Mutations in a minibinder against Gin

The target is Gin, the inhibitor of sigma-G, from Eubacteriales.

Target sequence: MTANYDSCIKCGKALVSDEISLNRKLINRNAVTFLCIDCLAEYFKVDKNVIVDRIRFYRENGCSLFK

Starting binder sequence: SAIHNLFVQFYLDAAAEDDIDIQDFLEVPGDDALLDLFLRMAERFRAAARRSRKRDPEAIRRATRIIELVRSGSPAARRELVRAIRELRR

Co-folded model of the target and the binder:
Amino acid sequence: MTANYDSCIKCGKALVSDEISLNRKLINRNAVTFLCIDCLAEYFKVDKNVIVDRIRFYRENGCSLFK
Amino acid sequence: SAIHNLFVQFYLDAAAEDDIDIQDFLEVPGDDALLDLFLRMAERFRAAARRSRKRDPEAIRRATRIIELVRSGSPAARRELVRAIRELRR
Repeated sequence: MTANYDSCIKCGKALVSDEISLNRKLINRNAVTFLCIDCLAEYFKVDKNVIVDRIRFYRENGCSLFK
Repeated sequence: SAIHNLFVQFYLDAAAEDDIDIQDFLEVPGDDALLDLFLRMAERFRAAARRSRKRDPEAIRRATRIIELVRSGSPAARRELVRAIRELRR
């Protein structure tokens, strides 16, 4: 498994830090490859806005992964 | 499905409060063992949420729904919950 912090492992879209944090919070704490928000929504089979709203929620609750 | 959505929303709530690793669920081999794990997790989460100053009634309600489903739900409802959890393998 080759690390890739730059692009989504599934679709190739450029990643931002929140997407890295989401993958580690929700999928695998030790992840070194990541899904973008669109692919995370597909993974959980929910609307993208569900995932986006959770970023705001985690920040407001002081989650250190989201800084 | 409604049970799928309930599961995802509960999982997202639980991840906010606890350090939860989805891999712990994916390695549970039996359906009954998986449901028991989820029951215990939902009970712990609900107890913690009730004690929290930032008491979120929606999170408590969802945890309660999971507990009821595992304890008193139909066999079909329990299978649907297991299916939702195991779909996260992929």

All structures and outcomes here are computed predictions, and none has been checked by experiment.

1. Q: Binder residue D19 lies in a loop and only grazes the target's R29. True or false: the D19E mutant is predicted to bind less tightly than the starting design. A: False; predicted binding is roughly equal, and the start remains the working design. E19 has no steady partner, although the binder's A16 gains a backbone hydrogen bond with target K25. Lengthening an acid that is hardly engaged probably changes little.

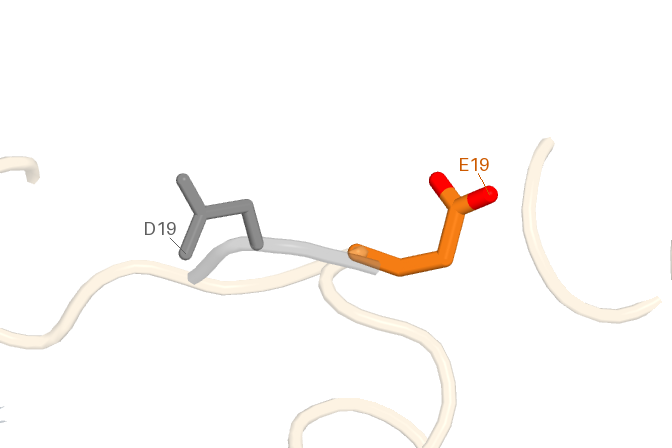
D19E is shown with the old binder laid onto the new pose, the old side chain gray and the new one orange; target residues, blue in other close-ups, are too distant to be drawn. These views use one predicted model apiece and draw its polar contacts as dashes; the description keeps to bonds found in a majority of the models.

2. Q: E87K and L88F both fall in helix 5 of the binder. E87 brushes target K45, while L88 rests against target Y43 and F44 and has a backbone hydrogen bond with Y43. Answer with up, down or flat: how does this mutant affect predicted binding? A: Down, so neither mutation is kept. No reliable bound structure emerges. Lysine might repel K45, or phenylalanine might crowd the target's aromatic rings, but the two effects cannot be separated.

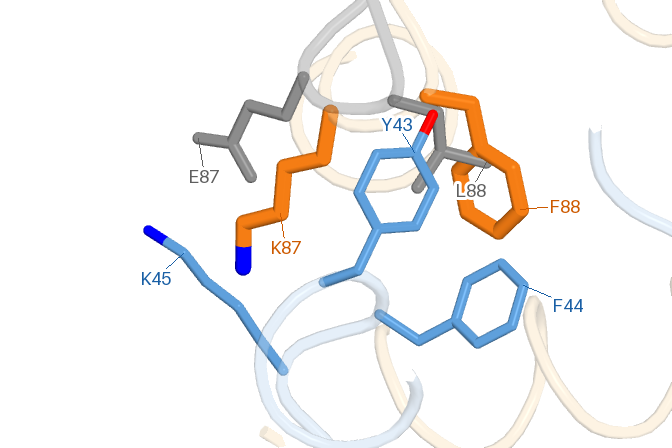
E87K and L88F are shown with target Y43, F44 and K45.

3. Q: I22, in binder helix 2, lies against target I27, and the binder's L88 lies against Y43 and F44. If we introduce I22E and L88F, does predicted binding go down? A: Yes, it drops, and the working design stands. The mutant cannot be placed on the target with confidence. Setting a charge against the nonpolar I27 is plausibly costly, though L88F could also account for the loss.

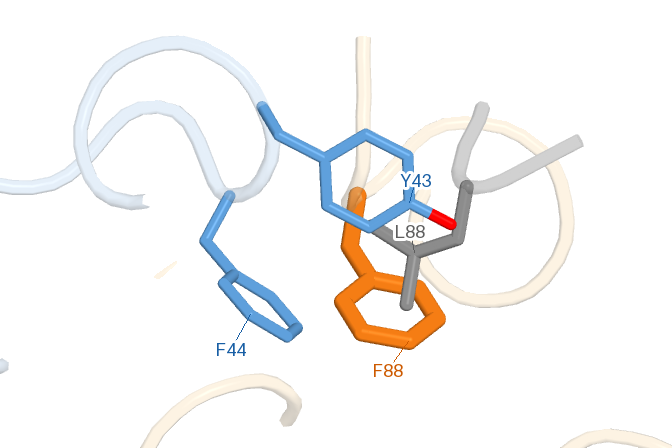
L88F is shown with target Y43 and F44, the mutant laid onto the earlier design's pose.

4. Q: L12, in binder helix 1, nestles against target L26 and R54 and has a backbone hydrogen bond with Y58. If we swap in L12G, is the binder expected to hold the target any differently? A: Yes, its predicted hold is far weaker, so L12 stays. The bound arrangement becomes uncertain. Glycine removes the whole nonpolar side chain and tends to loosen helices, so both the packing and the shape of helix 1 may suffer.

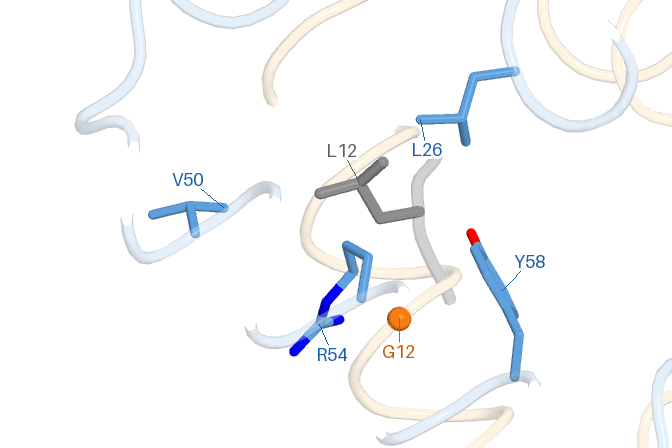
L12G is shown with target L26, V50, R54 and Y58.

5. Q: V8, also in binder helix 1, sits against target F44 and V46. Does predicted binding get worse or better with V8L? A: Much worse, most likely, and V8 is retained. There is no dependable structure from which to read new contacts. Leucine is nonpolar too and suits a helix well, so the likely problem is shape: it may reach too far for the space beside F44.

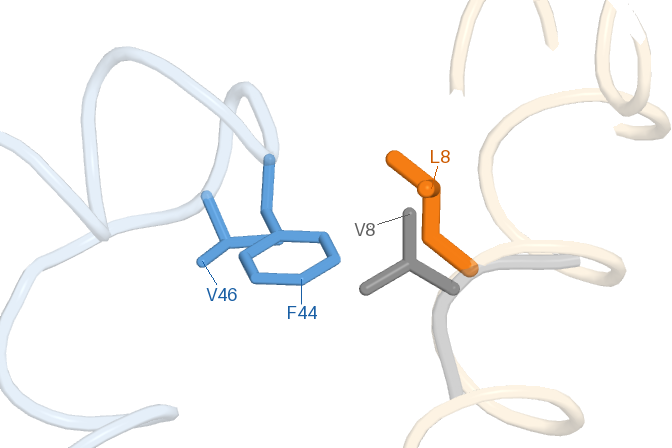
V8L is shown with target F44 and V46.

6. Q: D13, in binder helix 1, forms a salt bridge with target R54. Up, down or flat: predicted binding after D13L? A: Down, and the mutation is set aside. How this mutant sits on the target is unclear, but leucine cannot pair its charge with arginine as aspartate does, since it has none. The missing salt bridge is the simplest explanation.

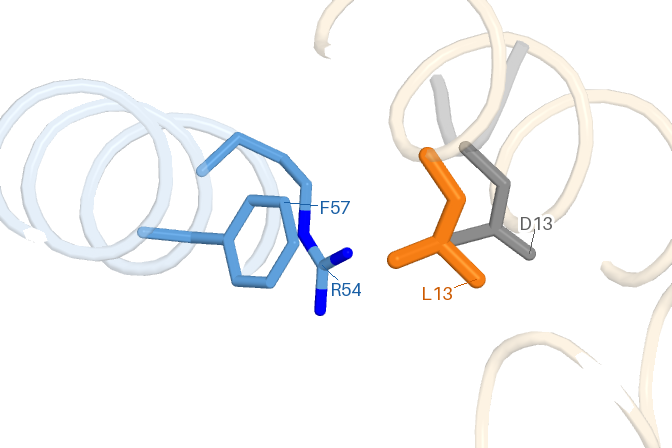
D13L is shown with target R54 and F57.

7. Q: Y11F and D13E both alter binder helix 1. Y11 contacts target L26 and F44 and hydrogen-bonds to the L26 backbone, while D13 pairs with target R54. True or false: this mutant is predicted to bind less tightly than the working design. A: True, far less tightly in the prediction, and neither mutation is kept. No convincing complex is found. Phenylalanine lacks the hydroxyl that bonds to L26, and glutamate keeps the charge but may misplace it. Either change, or both, could be responsible.

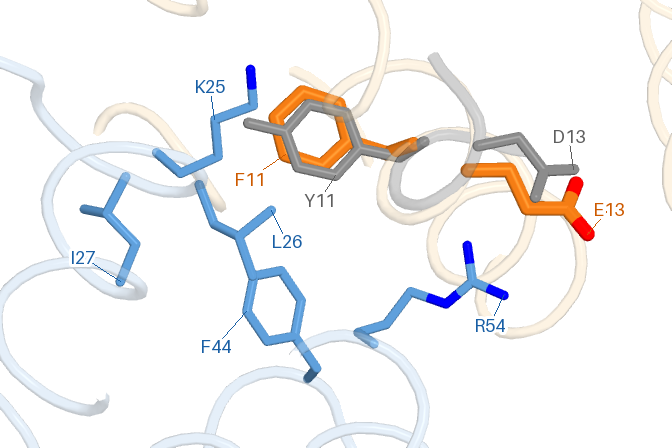
Y11F and D13E are shown with target K25, L26, I27, F44 and R54.

8. Q: D19N turns the binder's loop aspartate, which grazes target R29, into a neutral amide. Answer with up, down or flat: what happens to predicted binding? A: Flat, so the working design keeps D19. Like glutamate, asparagine finds no lasting contact. Together the two mutants suggest that neither charge nor exact length matters much here in this working design.

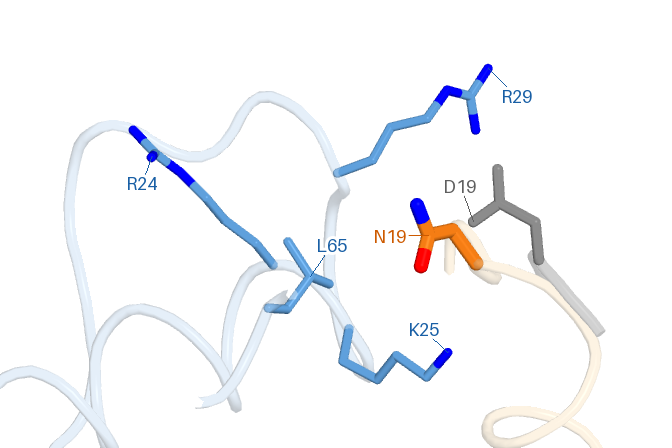
D19N is shown with target R24, K25, R29 and L65.

9. Q: A15, in binder helix 1, has a backbone hydrogen bond with target K25. If we introduce A15V, does predicted binding go down? A: No, it holds steady, and the working design is unchanged. V15 makes only glancing contact with target K25, L26 and Y58, and the binder's Y11 loses its packing against L26. The extra bulk seems to be tolerated without adding a useful contact.

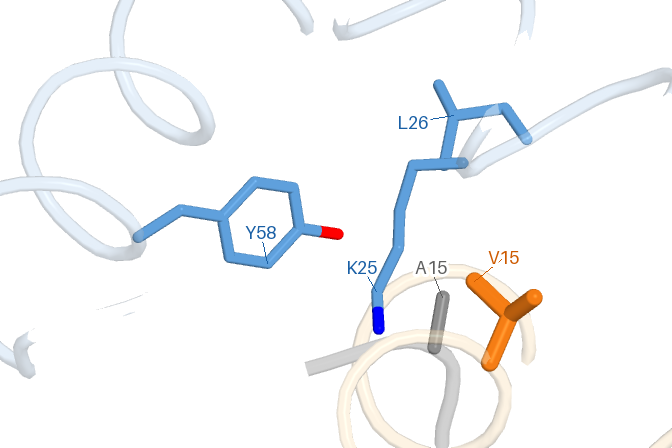
A15V is shown with target K25, L26 and Y58.

10. Q: R90, in the loop at the binder's C-terminus, skims target Y43. If we swap in R90Q, is the binder expected to hold the target any differently? A: Yes, it is predicted to hold on better, and this mutant becomes the working design. Q90 settles against Y43. A shorter, uncharged side chain may lie more easily along that ring.

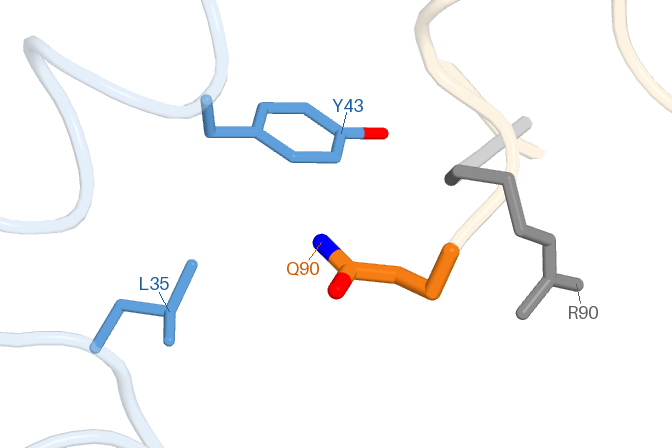
R90Q is shown with target L35 and Y43.

11. Q: Binder loop residue K54 makes slight contact with target N61, and L88 in helix 5 lies against target Y43 and F44. Does predicted binding get worse or better with K54H and L88F together? A: Worse, most likely, so both are left out. The binding position is uncertain. All three mutants containing L88F fall behind, which casts suspicion on the larger ring, although that mutation is never tested alone.

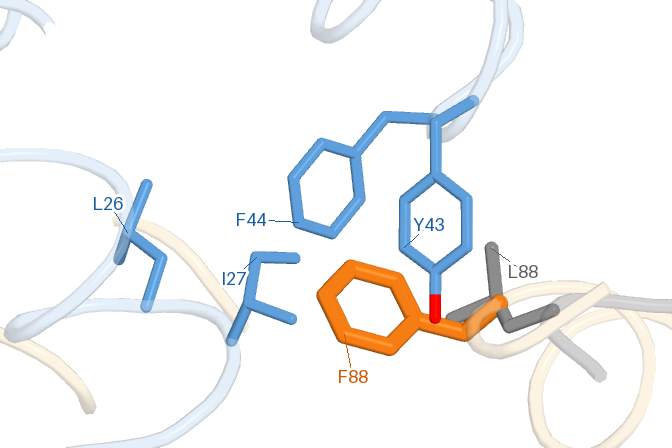
L88F is shown with target L26, I27, Y43 and F44, the mutant laid onto the earlier design's pose.

12. Q: In the working design, binder loop residue I20 lightly touches target K25 and R29. Up, down or flat: predicted binding after I20E? A: Down, and I20 stays. Despite the positive charges nearby, E20 finds no steady partner. The binder's A15 gains packing against K25, but its L88 and Q90 both lose theirs against target Y43. The loop change may shift the binder enough to disturb another part of the interface.

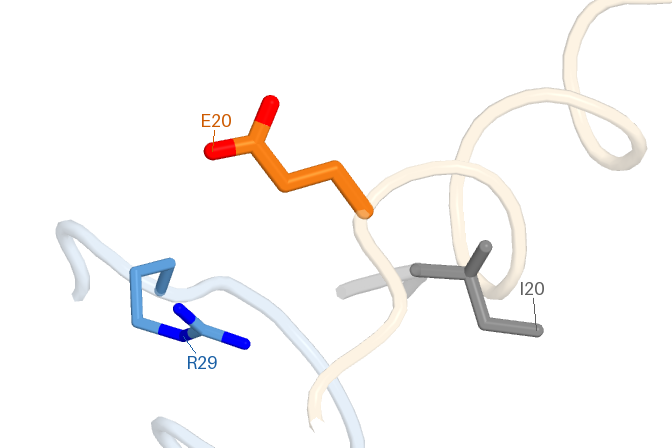
I20E is shown with target R29.

13. Q: Y11T replaces the tyrosine in binder helix 1 that contacts target L26 and F44 and hydrogen-bonds to the L26 backbone. True or false: this mutant is predicted to bind less tightly than the working design. A: True, by a wide margin, so Y11 remains. No trustworthy bound structure results. Threonine has a hydroxyl but lacks the ring and its reach. Alongside the mutant containing Y11F, this suggests that ring and hydroxyl may both matter, though that earlier mutant also carries D13E.

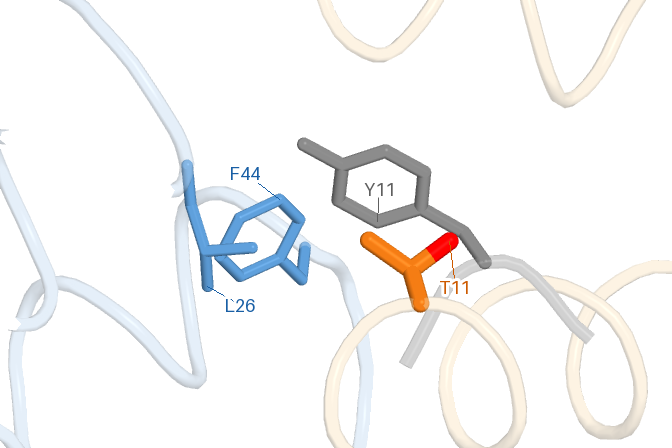
Y11T is shown with target L26 and F44.

14. Q: The binder's terminal Q90 rests against target Y43. Answer with up, down or flat: how does Q90W affect predicted binding? A: Down, and the working design keeps Q90. W90 also lies against Y43, so the contacts do not explain the loss. Since both arginine and tryptophan trail glutamine, a more modest size may suit this position.

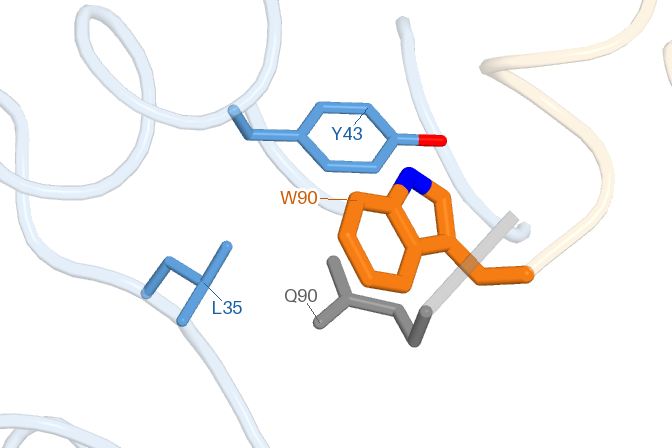
Q90W is shown with target L35 and Y43.

15. Q: In the working design, binder loop residue D21 contacts target I27 and N28, hydrogen-bonds to the R29 backbone and forms a salt bridge with R29. If we introduce D21T, does predicted binding go down? A: No, it goes up sharply, and D21T joins R90Q in the working design. T21 fits against target L26, I27, N28 and R29 and hydrogen-bonds to the I27 backbone. Elsewhere, binder A16 gains packing against target F57 and N61, and binder D19 gains a salt bridge with K25. Binder V8 loses its packing against V46, and binder Q9 loses its hydrogen bonds with R54. Threonine's methyl and hydroxyl groups may suit this partly nonpolar stretch with its accessible backbone, and the wider changes suggest that the binder reseats itself.

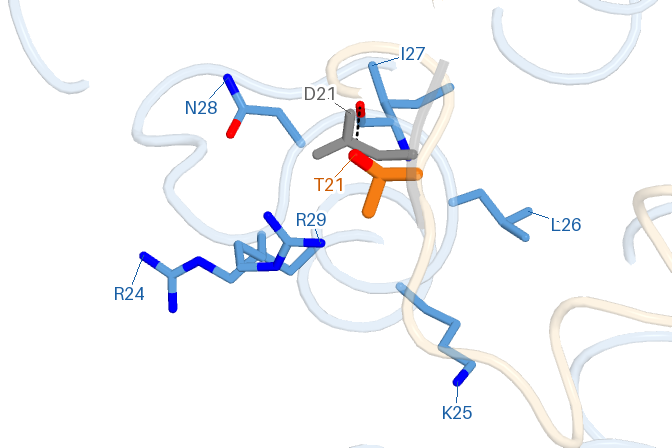
D21T is shown with target R24, K25, L26, I27, N28 and R29.

16. Q: E17, in binder helix 1, just reaches target N61, while F38, in binder helix 3, has no steady contact with the target. If we swap in E17F and F38V, is the binder expected to hold the target any differently? A: Yes, its predicted hold improves, and both mutations enter the working design. F17 lies against target F57 and N61, while binder A16 gives up its packing against N61. V38 has no steady target contact either. Aromatic packing on F57 is a plausible source of the gain, but F38V could act through the binder's fold, and neither mutation is tested alone.

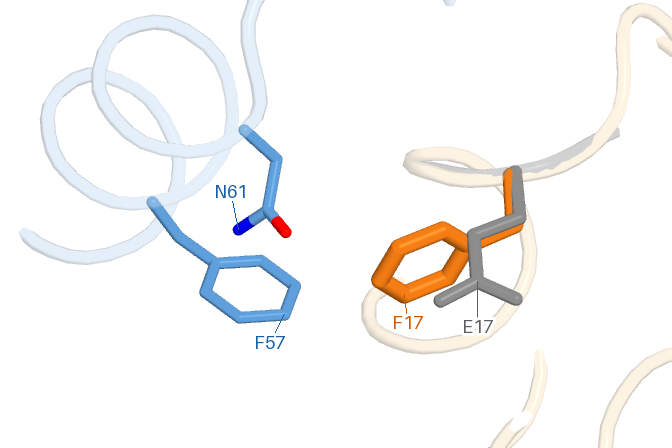
E17F is shown with target F57 and N61.

The best design overall carries E17F, D21T, F38V and R90Q. It is predicted to bind far better than the start, and its interface is modelled with confidence.

Final binder sequence: SAIHNLFVQFYLDAAAFDDITIQDFLEVPGDDALLDLVLRMAERFRAAARRSRKRDPEAIRRATRIIELVRSGSPAARRELVRAIRELRQ

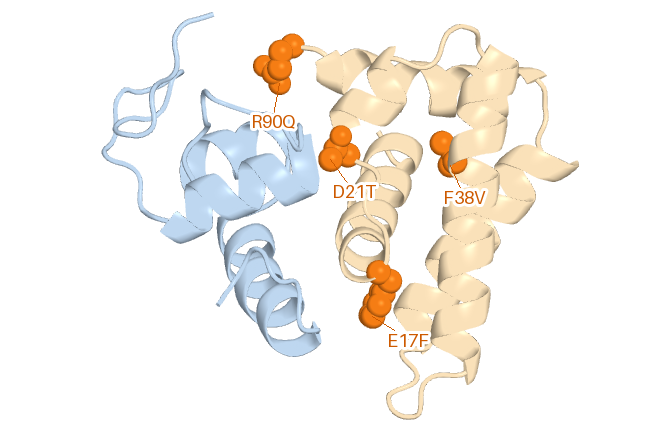
The whole final complex is shown with the target pale blue, the binder pale orange and the side chains that differ from the start as orange spheres.

The predictions favor a binder whose helix 1 fits closely against the target's nonpolar surface. That means a compact valine at position 8 against target F44, a tyrosine at 11 that reaches the L26 backbone, and a leucine at 12 against L26 and R54. An aspartate at 13 supplies the salt bridge to R54. A phenylalanine at 17 beside target F57 and N61 is favored too, at least in combination with F38V.

Beyond that helix, the predictions favor threonine at binder position 21, lying along target L26 to R29. In the final model, binder I22 and Q23 form backbone-to-backbone hydrogen bonds with this stretch, flanked by salt bridges from binder D19 to K25 and from binder D24 to R29. At the binder's C-terminal end, leucine at 88 and glutamine at 90 cover target Y43.

The predictions argue against lengthening binder V8 to leucine, stripping away the side chain of L12 or the ring of Y11, replacing the acid at 13 with leucine, and placing glutamate at 20 or tryptophan at 90. Phenylalanine at 11 or 88 and glutamate at 22 also warrant caution, though the evidence for each comes only from paired mutations.